A tyrosine flanked by glycines in a loop lay at the heart of the site on the target, 5-formyltetrahydrofolate cyclo-ligase from Staphylococcaceae. The design directed against it was a 91-residue minibinder.

Target sequence: MSKKELRQNMISILKNMDTDDKNAAADNITVHAKEYIASRGFKSVGIVLPMKIEYDTWKLIDELLAMDVEVYSPQCHYDDKSMTFHRLTSRDEVTTDEKNIPIPDTAAPVNNDVDLLIVPGLIFSPDGYRIGYGGGFYDRFLTNFGGSTASLIFSEQIGETIVMEHDLPVDALITDKEIFNVKEVRENEK

Starting binder sequence: GLSSEEALEEIRKLVPEKDREKFDKFIEAIRKEFGVGPDDPVPDWVLEILLAAALSVRDPDKDLFDLLGELGHSPAVAERAQFIYDEYLVN

Predicted complex (target, then binder):
Amino acid sequence: MSKKELRQNMISILKNMDTDDKNAAADNITVHAKEYIASRGFKSVGIVLPMKIEYDTWKLIDELLAMDVEVYSPQCHYDDKSMTFHRLTSRDEVTTDEKNIPIPDTAAPVNNDVDLLIVPGLIFSPDGYRIGYGGGFYDRFLTNFGGSTASLIFSEQIGETIVMEHDLPVDALITDKEIFNVKEVRENEK
Amino acid sequence: GLSSEEALEEIRKLVPEKDREKFDKFIEAIRKEFGVGPDDPVPDWVLEILLAAALSVRDPDKDLFDLLGELGHSPAVAERAQFIYDEYLVN
Repeated sequence: MSKKELRQNMISILKNMDTDDKNAAADNITVHAKEYIASRGFKSVGIVLPMKIEYDTWKLIDELLAMDVEVYSPQCHYDDKSMTFHRLTSRDEVTTDEKNIPIPDTAAPVNNDVDLLIVPGLIFSPDGYRIGYGGGFYDRFLTNFGGSTASLIFSEQIGETIVMEHDLPVDALITDKEIFNVKEVRENEK
Repeated sequence: GLSSEEALEEIRKLVPEKDREKFDKFIEAIRKEFGVGPDDPVPDWVLEILLAAALSVRDPDKDLFDLLGELGHSPAVAERAQFIYDEYLVN
């Protein structure tokens, strides 16, 4: 199956999920994400503002803003495919960029060295590799990122991927069913 | 070069005739998603999205995510474009 077919099939699966089941799964993802963050003692989290197809990240963002955890959300720079993560303290601080994409207040403090980065993606292998959105924004960012990485996914998003030589996997898959500490699994299999 | 309207018509002609009515609806959904008012000229970066979508309709080997990524569009832009593409052009 081609990458195009894999992506289209996954989008169809996610779009056709029963709304109540999807909401219950999203609540479980939020619970598991809070547990993961608390158990690791993370104090700063980089997290994308909600995308259309994926887990609704507002659910976790709202919880983190009520805790002693700093939240940073990305502004993408289209000319060089870089990202800067700006402090987010409320939903009211969101604006839009030149392409009508929600972004944080660009005058807010930047922190690209957060404790935990939440990496978006469409399909994830059981060992943490991903099929994403084609532009390489996160792969470029991850090259120099020294913190922990995780993805917030529905268990349906675990599947077959195409791994290229320079692809960077995430450390954890936080799903509606359980948390997969996939970096530890990879290290134990050596 | 071409005006916004001329470029849009050239892109539309790349789409097989059987799919053009659906593509017209896709264009309007893309305009709405990316904040292009009904009377506004289509910006070049939106024309890029529409061109990539037209090429993806024509060619099973051309993935919209990869085309948009090559053109420098962010994950959020690409995902939104693909969401609308699947709603209007894949069904």

All structures and binding outcomes were computed, and none was tested by experiment.

In the starting model that tyrosine, Y133, was contacted by the binder's F65 from helix 4 and by P75 and E79 from helix 5. The surrounding target surface mixed nonpolar side chains (I11, I53, I101, F137) with many basic ones (K4, R7, K15, K52, K99). Replacements were made one at a time, each on the best design so far, here called the working design.

In the first round, D86Q was introduced into helix 5, and predicted binding went up. The aspartate had only grazed Q8, I11 and K15 on a target helix. The glutamine lay against Q8 and I11 and formed hydrogen bonds with the backbone of Q8 and with S12. Its extra methylene probably supplied the reach that aspartate lacked, and its amide can donate hydrogen bonds as well as accept them. D86Q became part of the working design.

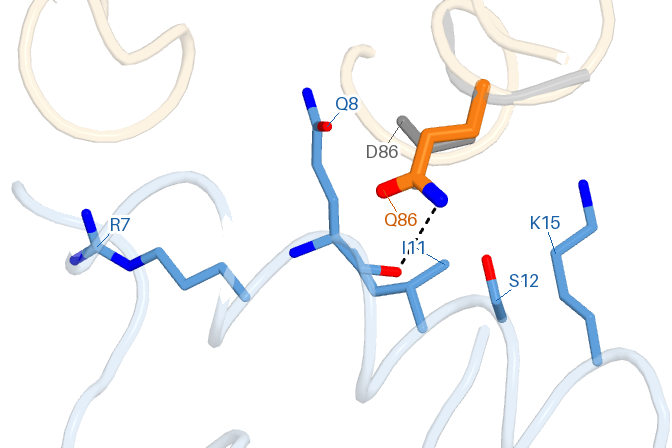
D86Q beside target residues Q8, I11, S12 and K15, with the old side chain in gray, the new one in orange and the target's residues in blue. The close-ups each come from a single predicted structure, whose polar contacts are dashed; the text counts only contacts that most of the models share.

With F83W installed in helix 5, the binder was predicted to be equivalent to the working design. Tryptophan rested on the same target residues as phenylalanine, K15, K52 and I53, where a ring can cover an isoleucine and the hydrocarbon stems of lysines. Elsewhere, the binder's Q86 gained contact with K15, and its E79 was no longer close to the like charge of the target's E54. The larger ring found no additional partner, and F83 was retained.

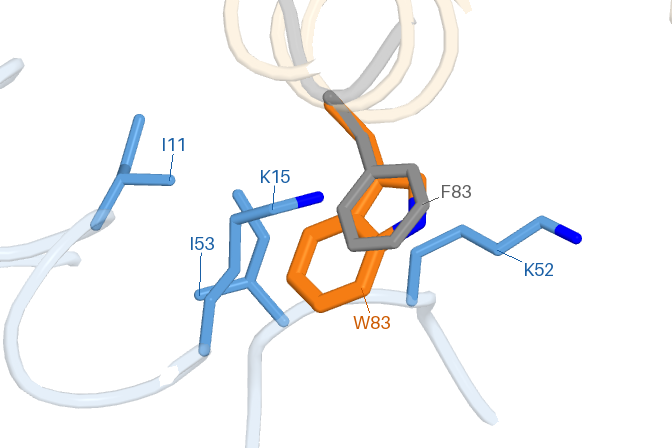
F83W with target residues I11, K15, K52 and I53.

The D59S variant showed essentially unchanged binding in the predictions. This loop residue of the binder formed a hydrogen bond to the target's K4 through its backbone, both before and after the replacement. A main-chain bond need not depend on the side chain, which may explain why the negative charge was dispensable. D59 stayed.

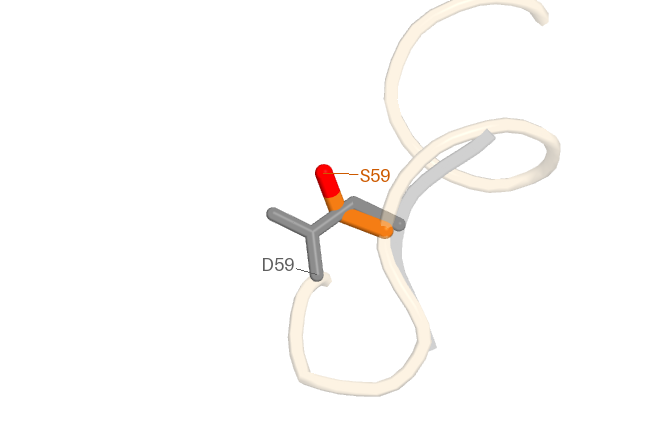
D59S, with no target residue near enough to be drawn.

Introducing K62L in the same loop left the modelled grip on the target as it was. Leucine preserved the backbone hydrogen bond that lysine had made with the target's K4. Removing a positive charge from this basic neighbourhood brought no evident benefit, again suggesting that the loop worked through its main chain. The replacement was not adopted.

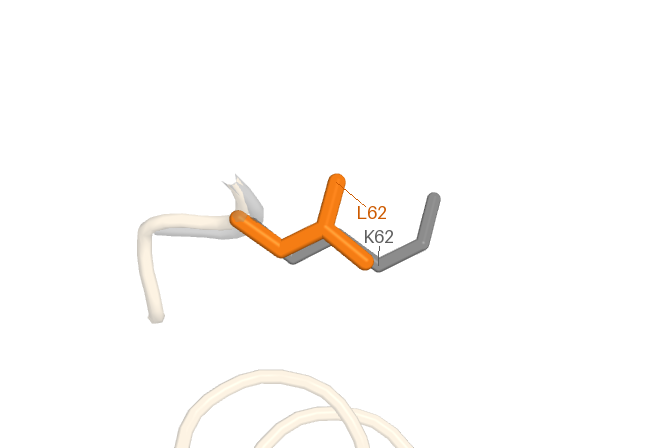
K62L, shown without target residues because none lies close enough.

Comparing E70R with the working design gave a tie in predicted binding. The glutamate, in helix 4, had only brushed the target's G134, and the arginine made no stable contact. Hydrogen bonds appeared elsewhere, from the binder's R80 to the backbone of the target's P50 and from the backbone of the binder's F83 to K15, while the close approach of E79 to the target's E54 disappeared. These shifts gave no net advantage, and E70 was kept.

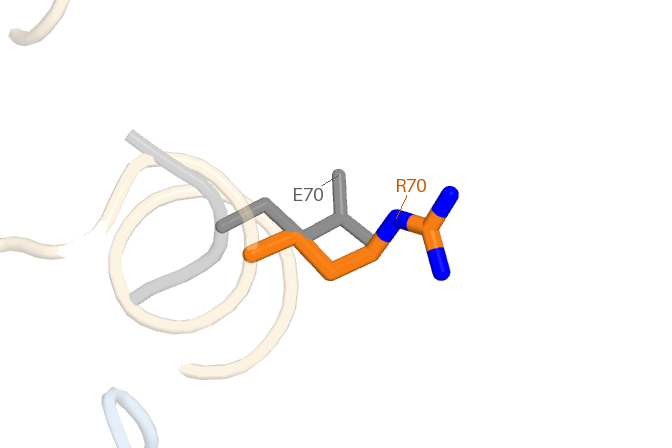
E70R, with no target residue within drawing range.

When A76G was made in helix 5, expected binding held steady. The alanine methyl group had rested on the target's I101, whereas glycine made only glancing contact with M51 and I101. That small nonpolar contact apparently contributed little, and the working design continued with alanine.

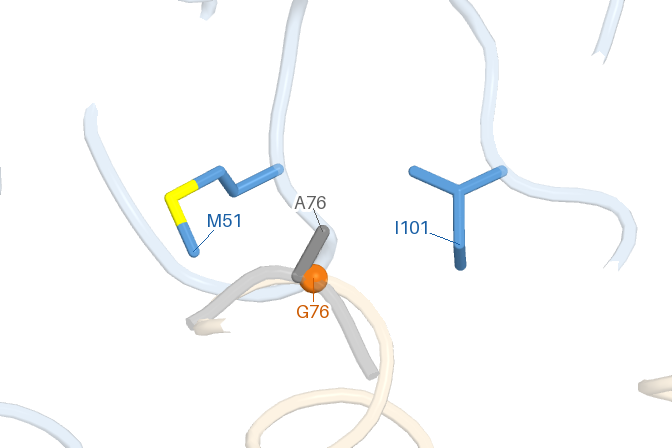
A76G near target residues M51 and I101.

With E70D in place, the model indicated a binder on a par with the working design. The shorter acid exchanged a marginal contact with the target's G134 for an equally marginal one with K81, without forming a salt bridge. Since both reversing the charge and shortening the side chain were neutral, position 70 appeared peripheral to the interface. It remained glutamate.

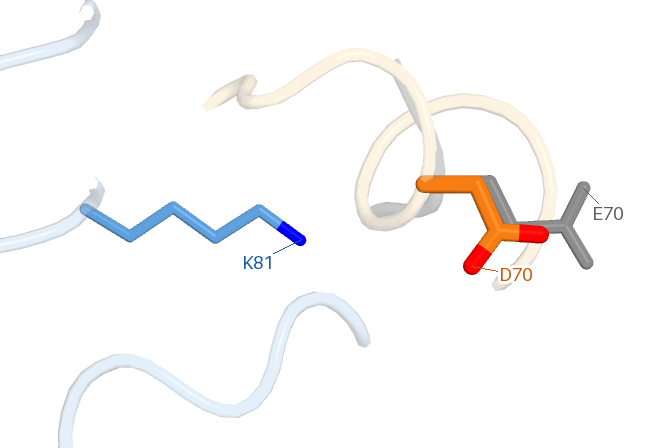
E70D near the target's K81.

The F65K variant showed poorer predicted binding. In the working design, this helix 4 phenylalanine was packed against the target's R7, I11, L122 and Y133. Lysine kept contact with R7 and Y133, but lost the two aliphatic partners and placed its positive charge near that of R7. Elsewhere, the binder's D66 gained a salt bridge with the target's K3, and its H73 lost a hydrogen bond to K99. Reduced nonpolar packing and charge repulsion were the likely causes of the decline, although this one replacement could not separate them. F65 was retained.

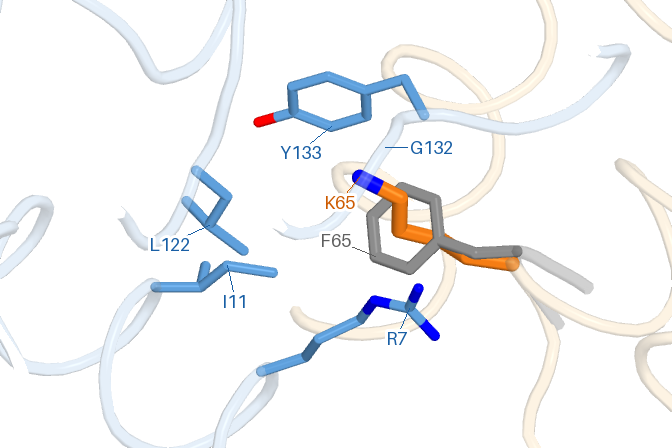
F65K among target residues R7, I11, L122 and Y133.

Placing G35I on the working design did not alter its computed hold on the target. The glycine, in a binder loop, had lain just within reach of the target's N100, and isoleucine had no persistent contact. The added hydrophobic bulk evidently found no target surface to cover, so G35 stayed.

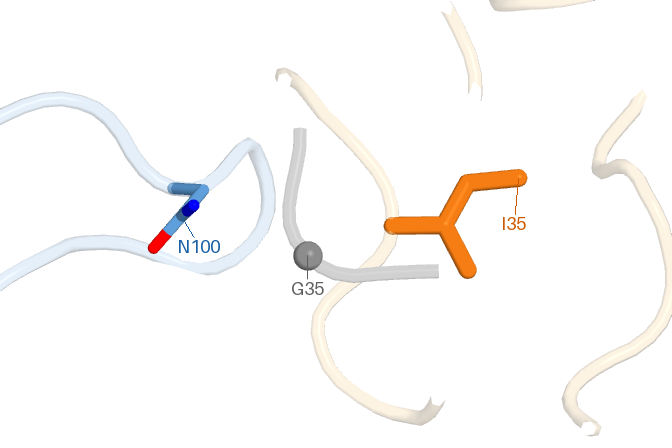
G35I near the target's N100.

P60A and the working design came out level in predicted binding. Proline and alanine both sat at the fringe of the target's K4. Proline restricts backbone motion, but the binder's loop kept its contacts without that restraint. The replacement was not carried forward.

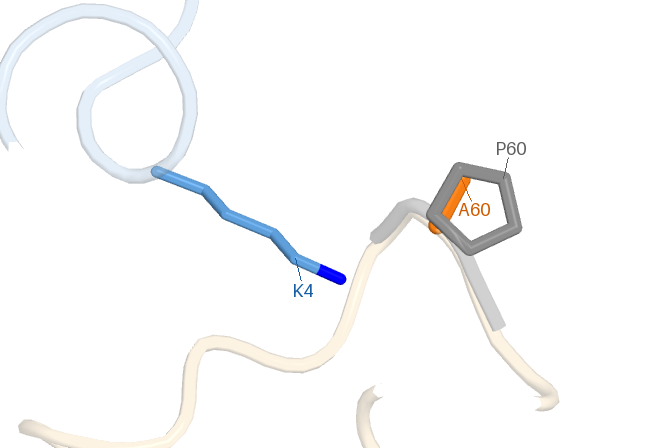
P60A near the target's K4.

On introduction of A76L, modelled binding stayed about the same. Leucine kept the contact that alanine had made with the target's I101 and also reached V48. At the same time, the neighbouring binder residue V77 lost its contact with the target's K99, and E79 was again no longer close to the target's E54. Glycine, alanine and leucine thus performed alike at this helix 5 position, suggesting that it had spare room but that filling it earned little. A76 was kept.

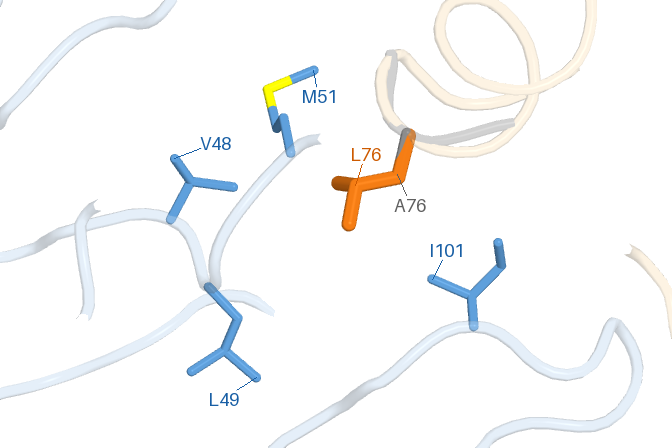
A76L with target residues V48, L49, M51 and I101.

With K32R installed in helix 2, the binder was expected to be neither stronger nor weaker. The replacement conserved the positive charge, and neither side chain engaged the target consistently. The working design kept K32.

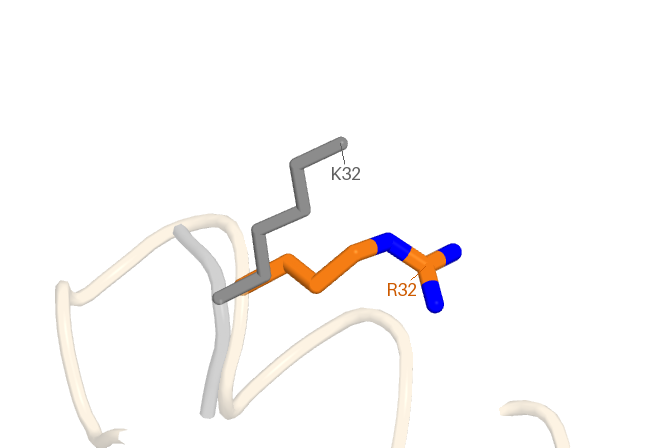
K32R, with no target residue close enough to appear.

The E79D variant showed better predicted binding. The glutamate, in helix 5, had lain against the target's M51, K52, I53 and Y133 and formed hydrogen bonds to the backbone of K52, I53 and E54, at the price of approaching the negative side chain of E54. Aspartate kept the same packing partners and the bonds to K52 and I53, while giving up both the bond to E54 and the unfavorable approach. Farther along the helix, the binder's Q82 gained contact with I53 and its Q86 with K15.

A carboxylate is well suited to accepting hydrogen bonds from the backbone NH groups of a loop, and the shorter side chain may have done so while letting the helix seat more snugly. Relief of repulsion was unlikely to be the whole explanation, because the approach to E54 had also vanished with F83W, E70R and A76L without any gain. E79D joined D86Q in the working design.

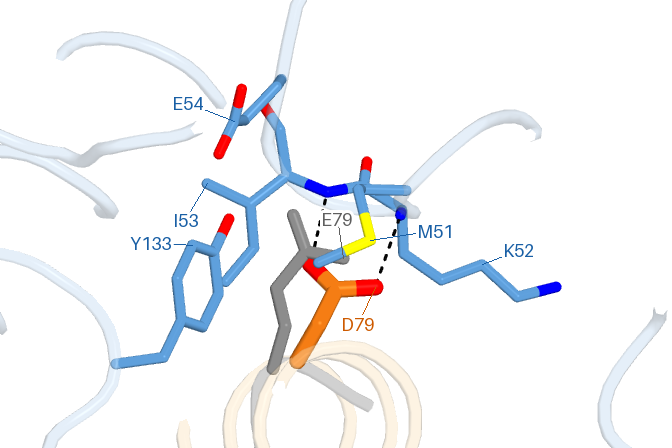
E79D with target residues M51, K52, I53, E54 and Y133.

Adding K62M to this updated design left its predicted grip unchanged. Methionine, like lysine and leucine before it, supported the backbone hydrogen bond from the binder's loop to the target's K4. The agreement among these side chains strengthened the inference that the main chain provided the interaction. K62 was retained.

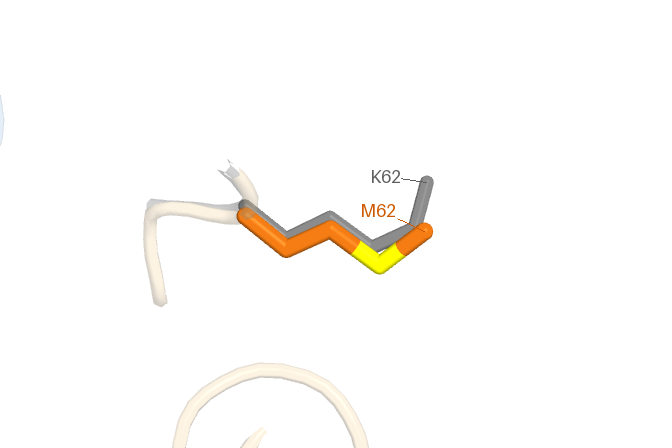
K62M, with no target residue near enough to be shown.

Between E87Q and the working design, the binding prediction favored neither. The glutamate, in helix 5, had formed a salt bridge with the target's K15, which the neutral glutamine only skimmed. Meanwhile the binder's Q86 regained its hydrogen bond to the target's S12, which had lapsed in the working design. That bond may have offset the loss, or the salt bridge may have been worth little, as is common for surface ion pairs. E87 stayed.

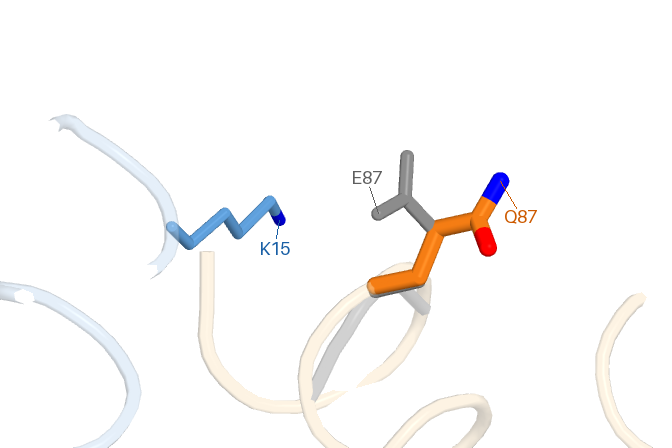
E87Q beside the target's K15.

When Y85A was made in helix 5, computed binding remained much as before. The tyrosine had only lightly touched the target's K4 and Q8, and alanine had no lasting contact. The backbone of the binder's F83 gained a hydrogen bond to K15, while the binder's Q82 lost its packing on I53 and Q86 its packing on Q8. The ring appeared dispensable for binding, and the loss of those packing contacts carried no net cost here. The replacement was not adopted.

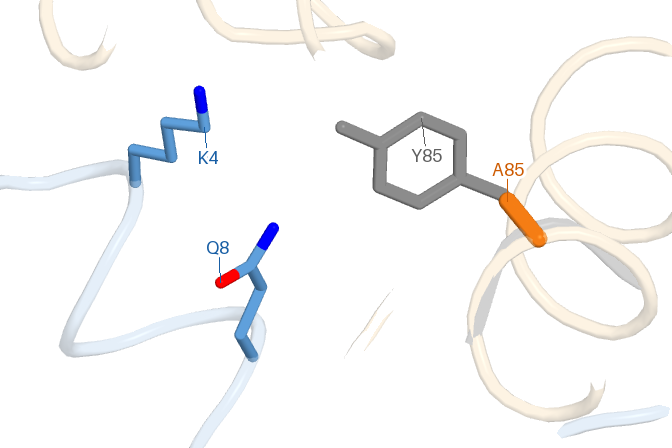
Y85A near target residues K4 and Q8.

The best design overall therefore carried D86Q and E79D. It was predicted to bind far better than the starting design, and its interface was modelled with confidence.

Final binder sequence: GLSSEEALEEIRKLVPEKDREKFDKFIEAIRKEFGVGPDDPVPDWVLEILLAAALSVRDPDKDLFDLLGELGHSPAVADRAQFIYQEYLVN

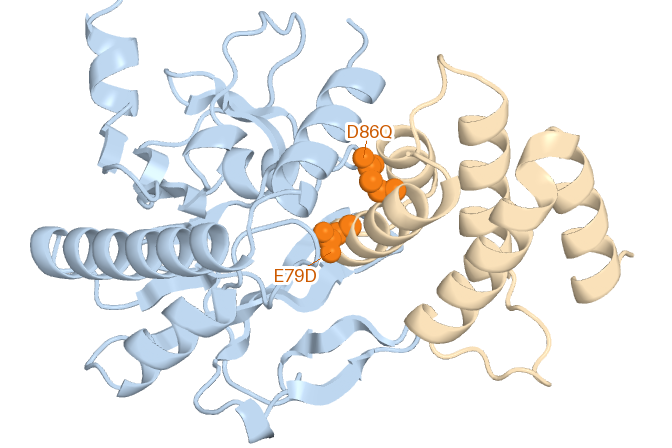
The final complex, with the target in pale blue, the binder in pale orange and the side chains that differ from the start as orange spheres.

Taken together, the predictions favored a binder with a large nonpolar side chain at position 65, where phenylalanine covered the target's R7, I11, L122 and Y133. At position 79 they favored a short acid, aspartate over glutamate, bonded to the backbone of the target's K52 and I53. At position 86 they favored glutamine over aspartate, a longer, neutral polar side chain able to reach the target helix at Q8 and I11. Either phenylalanine or tryptophan served at position 83, over the target's K15, K52 and I53.

The modelled interface also rested on binder residues that were never varied, so their requirements remained untested. D63 and D66 paired with the target's R7, P75 sat against Y133, F137 and Y138, and V77 and R80 lay on I101.

The clearest thing to avoid, according to the predictions, was a lysine at binder position 65, in a nonpolar patch beside the target's R7. Extra bulk at 76 or 83 brought no predicted benefit. Nor did the side-chain changes tried at 59 and 62, which bound through their backbone, or at 32, 35, 60, 70, 85 and 87, at or beyond the margins of the site.